# Reading a Two-Helix Binder Against a NifU-Type Domain

A glutamine sits at the heart of this site, with mostly hydrophobic neighbours, and four residues of the starting binder crowd around it. What does such a surface ask of a binder? The target is the NIF system FeS cluster assembly NifU N-terminal domain-containing protein from Candidatus Woykebacteria; proteins of this family act as scaffolds for building iron-sulfur clusters. Every structure and every outcome here is computed by a model that scores predicted interfaces; nothing was measured.

Target sequence: MNMYKELILEHYQNPQNWGDLSGANVTQLGNNPLCGDVICLKLKIKQGKLADFKYIAQGCALSVACASLLSEEIIGLRLNELINYSKEDMSRLTGIELTPSRLKCSLLALETLKEALRKYVTEKV

Starting binder, a 65-residue minibinder: PSKRERERRDARRRIAPLRRELRRVYQAYQRAKRRGDSAARVNALRRDVMRLIVEIADIRKKYLN

Predicted starting complex, target first:
């Protein structure tokens, strides 16, 4: 078993930062319509930074593992850094080749996060 | 087939209908948002989506870890 499959399985089975978030000021649902994966994010945004982040998800191992991996990288970042987080950044986190079919699963959390941030910025301006 | 394999198989059988319900409820949520249904209706559907996600996760954690 290569090291990257083990990382994905580990984060699927023991997702980090899973759950509800007391004091969240943003809630966002997202889905992948092709496979039916669903995620719910809860964010605590303070002073232009992501102060805390929690999620729950139902989906394939890659969707859940990528949400878990992303969650470990983004807490404390500024919103403008988060908006610019890319699919290439996600590919680095997973350490695997993101085929077209895997790309949708791997980006569910990131795309849902970006949607939440766009709405948050729009509603505050 | 071991006892553990049987428990894992049974857990997957329990999850399948919950995933179908989750898909159906999520589609209802999307339709409610598109139609401009009340905030109360949209929020109730969102809570149902979240409940189903957690229920499936609890089964996976207990039996499929």
């Amino acid at each position: 078993m290569n090291m990257y499959k083990e990382l994905i399985l580990e984060h699927y089975q023991n997702p980090q930062n899973w759950g509800d978030l007391s004091g969240a000021n943003v809630t966002q649902l997202g889905n992948n319509p092709l496979c039916g994966d669903v995620i719910c994010l809860k964010l605590k945004i303070k002073q232009g930074k992501l102060a805390d982040f929690k999620y729950i998800a139902q989906g394939c191992a890659l969707s859940v593992a990528c949400a878990s991996l992303l969650s470990e990288e983004i807490i404390g970042l500024r919103l403008n850094e988060l908006i610019n987080y890319s699919k290439e950044d996600m590919s680095r986190l997973t350490g695997i080749e993101l085929t077209p079919s895997r790309l949708k699963c791997s980006l569910l959390a990131l795309e849902t996060l970006k949607e939440a941030l766009r709405k948050y910025v729009t509603e505050k301006v | 087939p071991s006892k553990r394999e049987r428990e894992r198989r049974d857990a997957r059988r329990r999850i399948a209908p919950l995933r179908r319900e989750l898909r159906r409820v999520y589609q209802a949520y999307q339709r409610a948002k598109r139609r401009g249904d009340s905030a109360a209706r949209v929020n109730a559907l969102r809570r149902d989506v979240m409940r189903l996600i957690v229920e499936i996760a609890d089964i996976r954690k207990k039996y499929l870890n």

That glutamine is target Gln58. Binder Arg19 and Leu22 on helix 1, with Ile53 and Ile56 on helix 2, rest against it. Nearby, target Val38, Ile56 and Ala57 offer a greasy surface, and target Leu29 meets both helices. Each step tests edits on the parent sequence, the best design so far.

## The greasy centre and its Asn31 edge

Step 1 pairs two helix 2 edits, I53H/R60Y. Ile53 covers target Val38, Ile56, Ala57 and Gln58; Arg60 only grazes target Tyr12 and Gln58. Could I53H/R60Y cost the binder some of its predicted grip on the target?

Result: Yes, the predicted grip loosens by a large margin, and the parent sequence stays. The model finds no dependable placement, so no new contacts can be read. Histidine is more polar than isoleucine, which may suit this greasy surface poorly, but the pair cannot be separated.

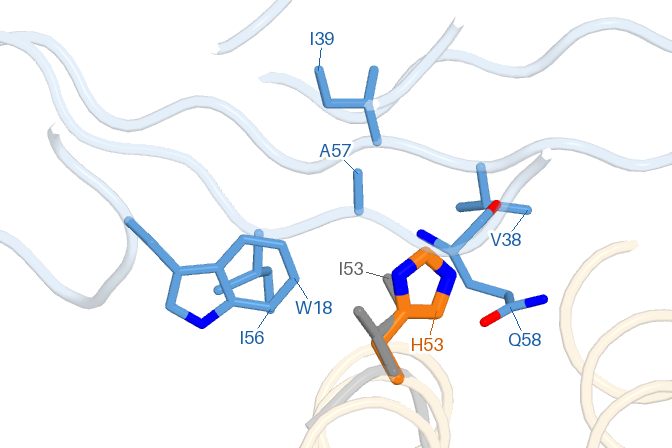
I53H, laid onto the earlier design's pose, near target Trp18, Val38, Ile39, Ile56, Ala57 and Gln58, with the old side chain gray, the new one orange and target residues blue. These views use one predicted model apiece and draw its polar contacts as dashes; the text counts only contacts that most of the models share.

Step 2 moves to helix 1, where Gln30 lightly touches target Asn31. The edit is Q30N, which keeps the amide but shortens the side chain. Does Q30N strengthen the predicted binding of the binder to the target?

Result: Yes, it strengthens predicted binding, and Q30N joins the parent sequence. Yet Asn30 makes no lasting contact with the target, so the contacts don't explain the gain.

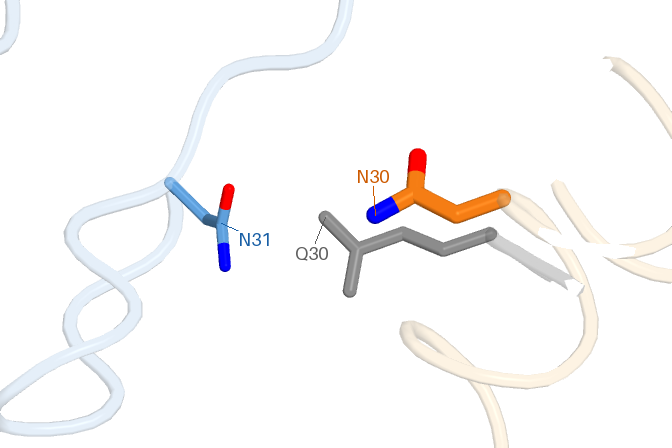
Q30N beside target Asn31.

Step 3 edits Met50 on helix 2, which lies against target Cys40 and Ile56. The edit, M50Q, keeps a similar length but adds a polar amide. When comparing with the parent sequence, could you kindly tell me if the M50Q version has improved predicted binding to the target?

Result: No, predicted binding has declined, and steeply; the parent sequence is unchanged. The modelled pose is too uncertain to show where Gln50 goes. A likely reason is that a polar group is poorly matched to this hydrophobic spot.

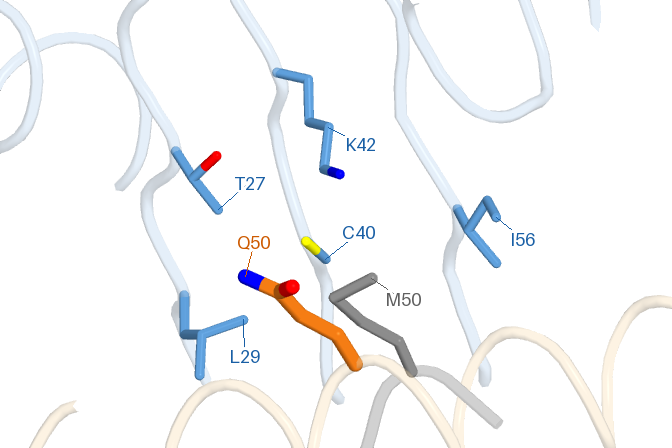
M50Q near target Thr27, Leu29, Cys40, Lys42 and Ile56.

## The Leu29 patch

Step 4 combines V49F/R60Q, both on helix 2. Val49 covers target Leu29, while Arg60 has its faint touch on target Tyr12 and Gln58. Give me a call on V49F/R60Q, going by predicted binding: keep, cut, or indifferent?

Result: Cut; predicted binding worsens greatly, and the parent sequence stands. Neither new side chain can be placed with confidence. Phenylalanine may be too bulky here, but the loss of Arg60's charge is an equally open explanation.

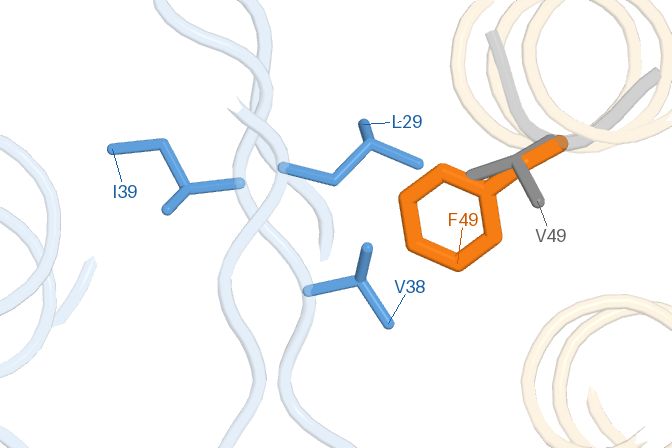
V49F, laid onto the earlier design's pose, near target Leu29, Val38 and Ile39.

Step 5 offers Val49 a smaller change, in the pair P17G/V49I. Pro17, on helix 1, has no lasting contact with the target; Val49 still lies against target Leu29. Would P17G/V49I make the binder better, as the model sees it?

Result: Probably, yes; predicted binding improves, and both edits enter the parent sequence. Ile49 keeps the Leu29 contact, and Gly17 touches nothing steadily. Isoleucine's slightly larger greasy surface may help, though P17G could share or own the credit.

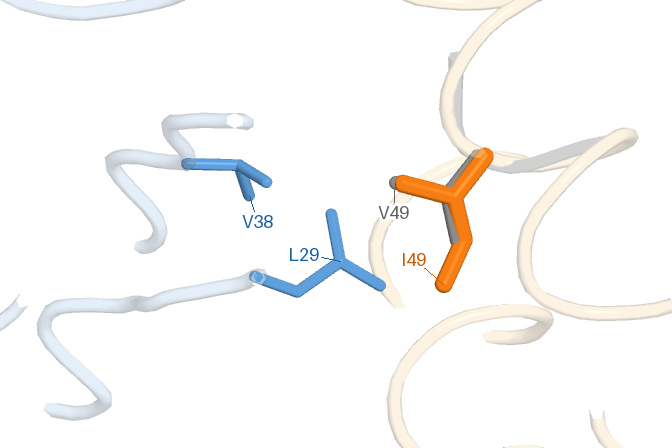
V49I beside target Leu29 and Val38.

## Around Gln58 and Leu29

Step 6 edits Ile56 on helix 2, one of the residues resting against target Gln58. The edit is I56D, a swap of a greasy side chain for a negatively charged one. Tell me what I56D does to predicted affinity for the target.

Result: Lowers it, by a wide margin, so the parent sequence is kept. No reliable pose emerges from which to read Asp56's contacts. Burying a charge where a hydrophobic side chain sat is a plausible cause.

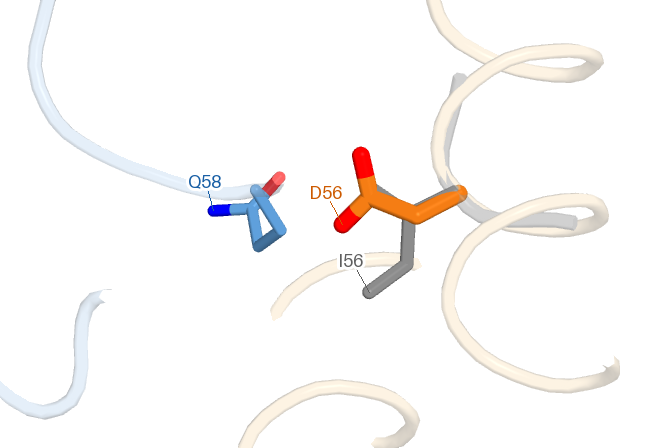
I56D, laid onto the earlier design's pose, beside target Gln58.

Step 7 returns to target Leu29, which Arg46 of helix 2 lies against. The edit, R46K, swaps one positively charged side chain for another. Could R46K cost the binder some of its predicted grip on the target?

Result: No, the predicted grip stays about as before, and the parent sequence keeps Arg46. Lys46 still rests against target Leu29. The unchanged charge and contact fit the flat outcome.

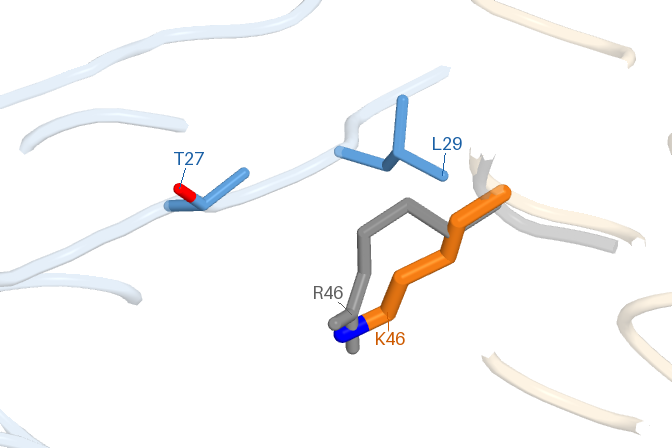
R46K near target Thr27 and Leu29.

Step 8 changes both helices at once with R19Q/I56K. Arg19 and Ile56 each lie against target Gln58. Does R19Q/I56K strengthen the predicted binding of the binder to the target?

Result: No, predicted binding gets much weaker, and the parent sequence remains. The model is unsure of the pose, leaving both new contacts unknown. Lysine, like the aspartate tried before it, puts a charge at position 56, which may be the trouble; R19Q's part is unresolved.

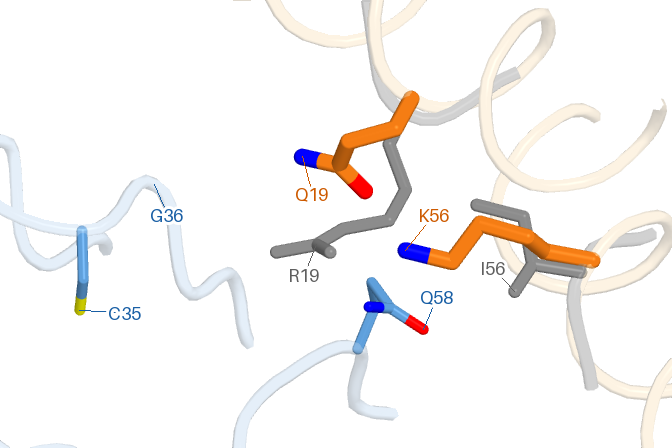
R19Q/I56K, laid onto the earlier design's pose, near target Cys35, Gly36 and Gln58.

## Along helix 2, from Ile53 to Arg60

Step 9 tries a fully hydrophobic replacement, I53M. Ile53 still covers target Val38, Ile56, Ala57 and Gln58. When comparing with the parent sequence, could you kindly tell me if the I53M version has improved predicted binding to the target?

Result: No, predicted binding has declined sharply, and the parent sequence holds. Met53 reaches target Val38, Ile39, Ile56 and Ala57 but gives up Gln58, while binder Met50 and Val54 both lose target Ile56. The different shape of methionine may disturb how the neighbours fit.

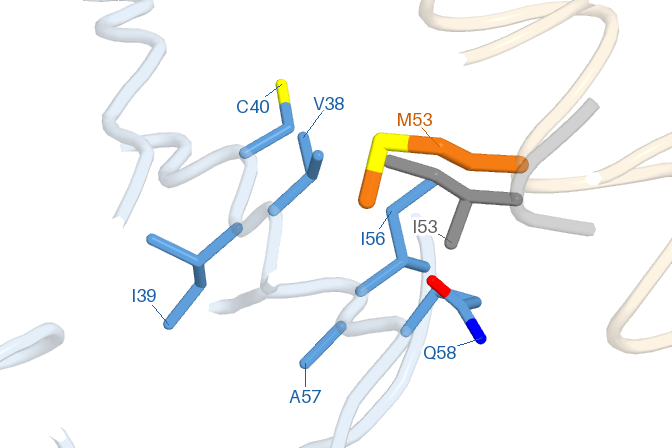
I53M near target Val38, Ile39, Cys40, Ile56, Ala57 and Gln58.

Step 10 tests R60N by itself. Arg60 has only a light touch on target Tyr12 and Gln58. Give me a call on R60N, going by predicted binding: keep, cut, or indifferent?

Result: Cut; predicted binding worsens greatly, and Arg60 stays in the parent sequence. Asn60 has no trustworthy modelled position. The edit removes a positive charge and much of the side chain's length, but such a light contact doesn't account for so large a loss.

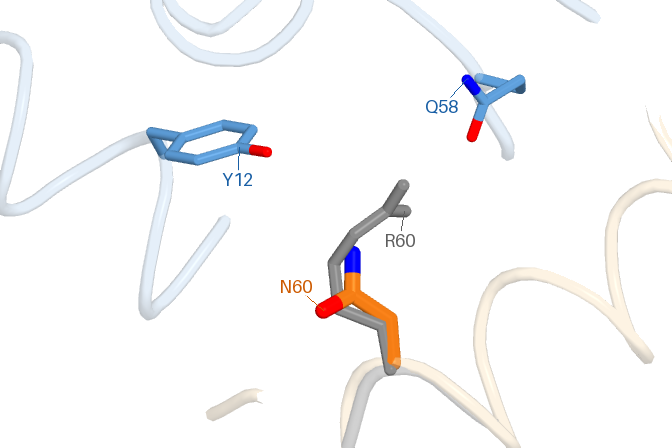
R60N, laid onto the earlier design's pose, near target Tyr12 and Gln58.

## Where both helices meet the strands

Step 11 edits one residue on each helix, Y29A/R46Y. Tyr29 and Arg46 both lie against target Leu29. The pair removes one aromatic ring and adds another. Would Y29A/R46Y make the binder better, as the model sees it?

Result: Probably not; it looks far worse, and the parent sequence is retained. Neither residue's new contacts can be read with confidence. Alanine leaves much less surface to cover Leu29, a possible cause, but R46Y may be equally to blame.

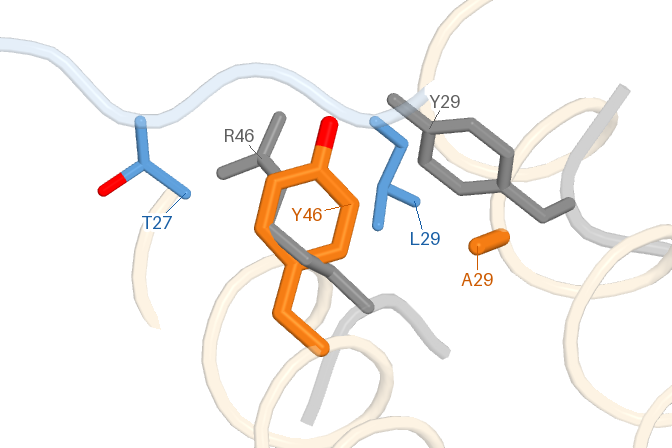
Y29A/R46Y near target Thr27 and Leu29.

Step 12 edits Leu22 on helix 1, which rests against target Val38. L22F replaces it with a larger, aromatic side chain. Tell me what L22F does to predicted affinity for the target.

Result: Lowers it, heavily; the parent sequence keeps Leu22. No settled pose shows what Phe22 touches. The extra bulk may not fit.

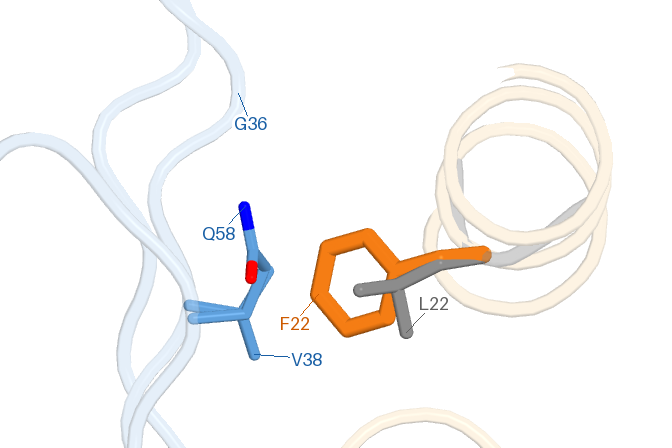
L22F, laid onto the earlier design's pose, near target Gly36, Val38 and Gln58.

Step 13 stays at Leu22 and its Val38 contact, with the still larger L22W. Could L22W cost the binder some of its predicted grip on the target?

Result: Yes, the predicted grip loosens severely, and the parent sequence is untouched. The binder now sits differently, with Trp22 against target Asp20 instead of Val38. Size is again the likely problem, since both larger aromatics do badly here.

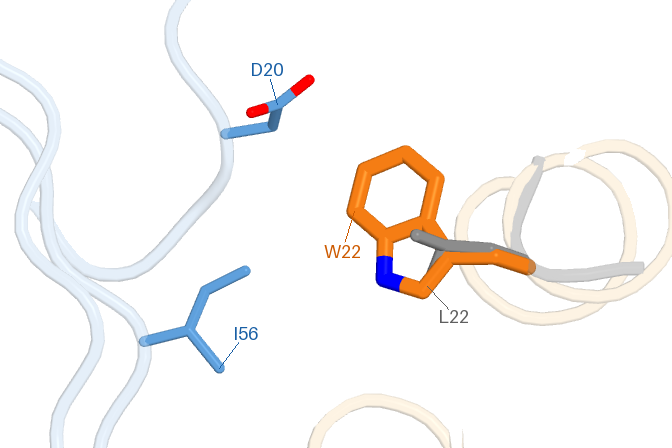
L22W near target Asp20 and Ile56, with the earlier binder laid onto the new pose.

## The Leu29 edge, the outer face and Trp18

Step 14 edits Arg46, which lies against target Leu29. R46M exchanges its charge for a flexible, hydrophobic side chain. Does R46M strengthen the predicted binding of the binder to the target?

Result: Yes, it strengthens predicted binding by a large margin, and R46M enters the parent sequence. Met46 keeps target Leu29 and adds Thr27. An uncharged, greasy side chain probably suits Leu29 better than arginine does.

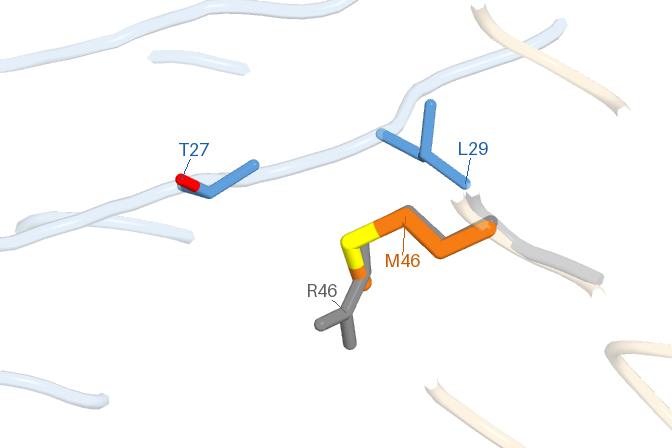
R46M near target Thr27 and Leu29.

Step 15 looks at Arg23 on helix 1, which has no steady contact with the target. The edit is R23N. When comparing with the parent sequence, could you kindly tell me if the R23N version has improved predicted binding to the target?

Result: No, predicted binding is about on a par, and the parent sequence keeps Arg23. Asn23 makes no steady contact either, which fits a position that matters little to the interface.

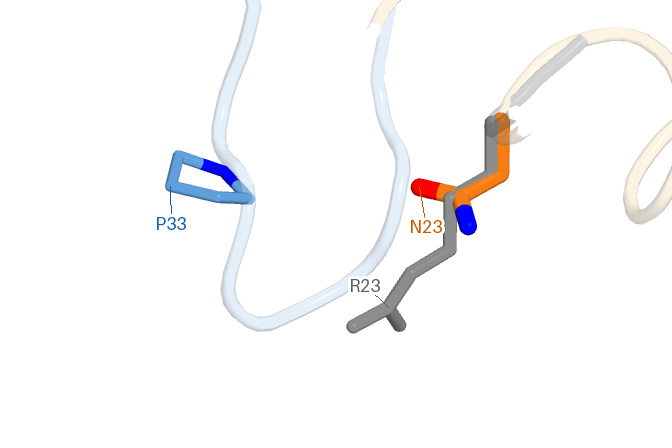
R23N near target Pro33.

Step 16 edits Ala57 on helix 2, a small residue against target Trp18. A57R puts a long, charged side chain there. Give me a call on A57R, going by predicted binding: keep, cut, or indifferent?

Result: Cut; predicted binding worsens, and the parent sequence keeps Ala57. Arg57 holds Trp18 and gains target Pro15, but binder Arg19 loses its contact with target Gln58. The larger side chain may cost more in fit than it gains in contact.

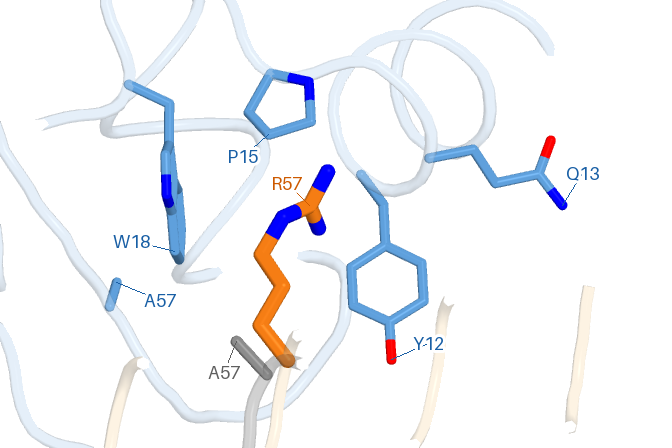
A57R near target Tyr12, Gln13, Pro15, Trp18 and Ala57.

## The resulting interface

The best design carries P17G, Q30N, R46M and V49I, and its predicted binding is far better than the starting binder's. In its model, the side chain of Arg19 hydrogen-bonds to target Gln58 and to the backbone of target Cys35, and that of Tyr26 to the backbone of target Gly30.

Final sequence: PSKRERERRDARRRIAGLRRELRRVYQAYNRAKRRGDSAARVNALMRDIMRLIVEIADIRKKYLN

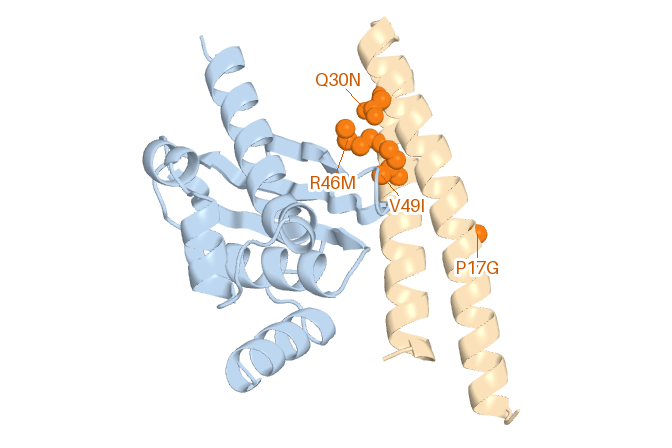
The whole final complex, target pale blue and binder pale orange, with the side chains that differ from the start as orange spheres.

## What this target wants from a binder

The predictions favor a greasy core on helix 2. Ile53 is best kept: even methionine fares badly there. Position 50 favors methionine over polar glutamine, and position 56 favors isoleucine over a charge, though lysine was tried only alongside R19Q.

On helix 1, position 22 favors leucine; larger aromatics are to be avoided. Around target Leu29, methionine at 46 is the clearest gain, while isoleucine at 49 is promising but untested apart from P17G. Tyr29 is worth keeping, with caution, since its loss was tried only alongside R46Y.

At the edges, position 57 favors small alanine beside target Trp18. Position 60 favors arginine, for reasons the contacts leave unclear. Position 23 tolerates change, and asparagine at 30 helps without an obvious contact. Overall, the predictions favor hydrophobic side chains of the right shape at the centre, and warn against placing charge, polarity or extra bulk there.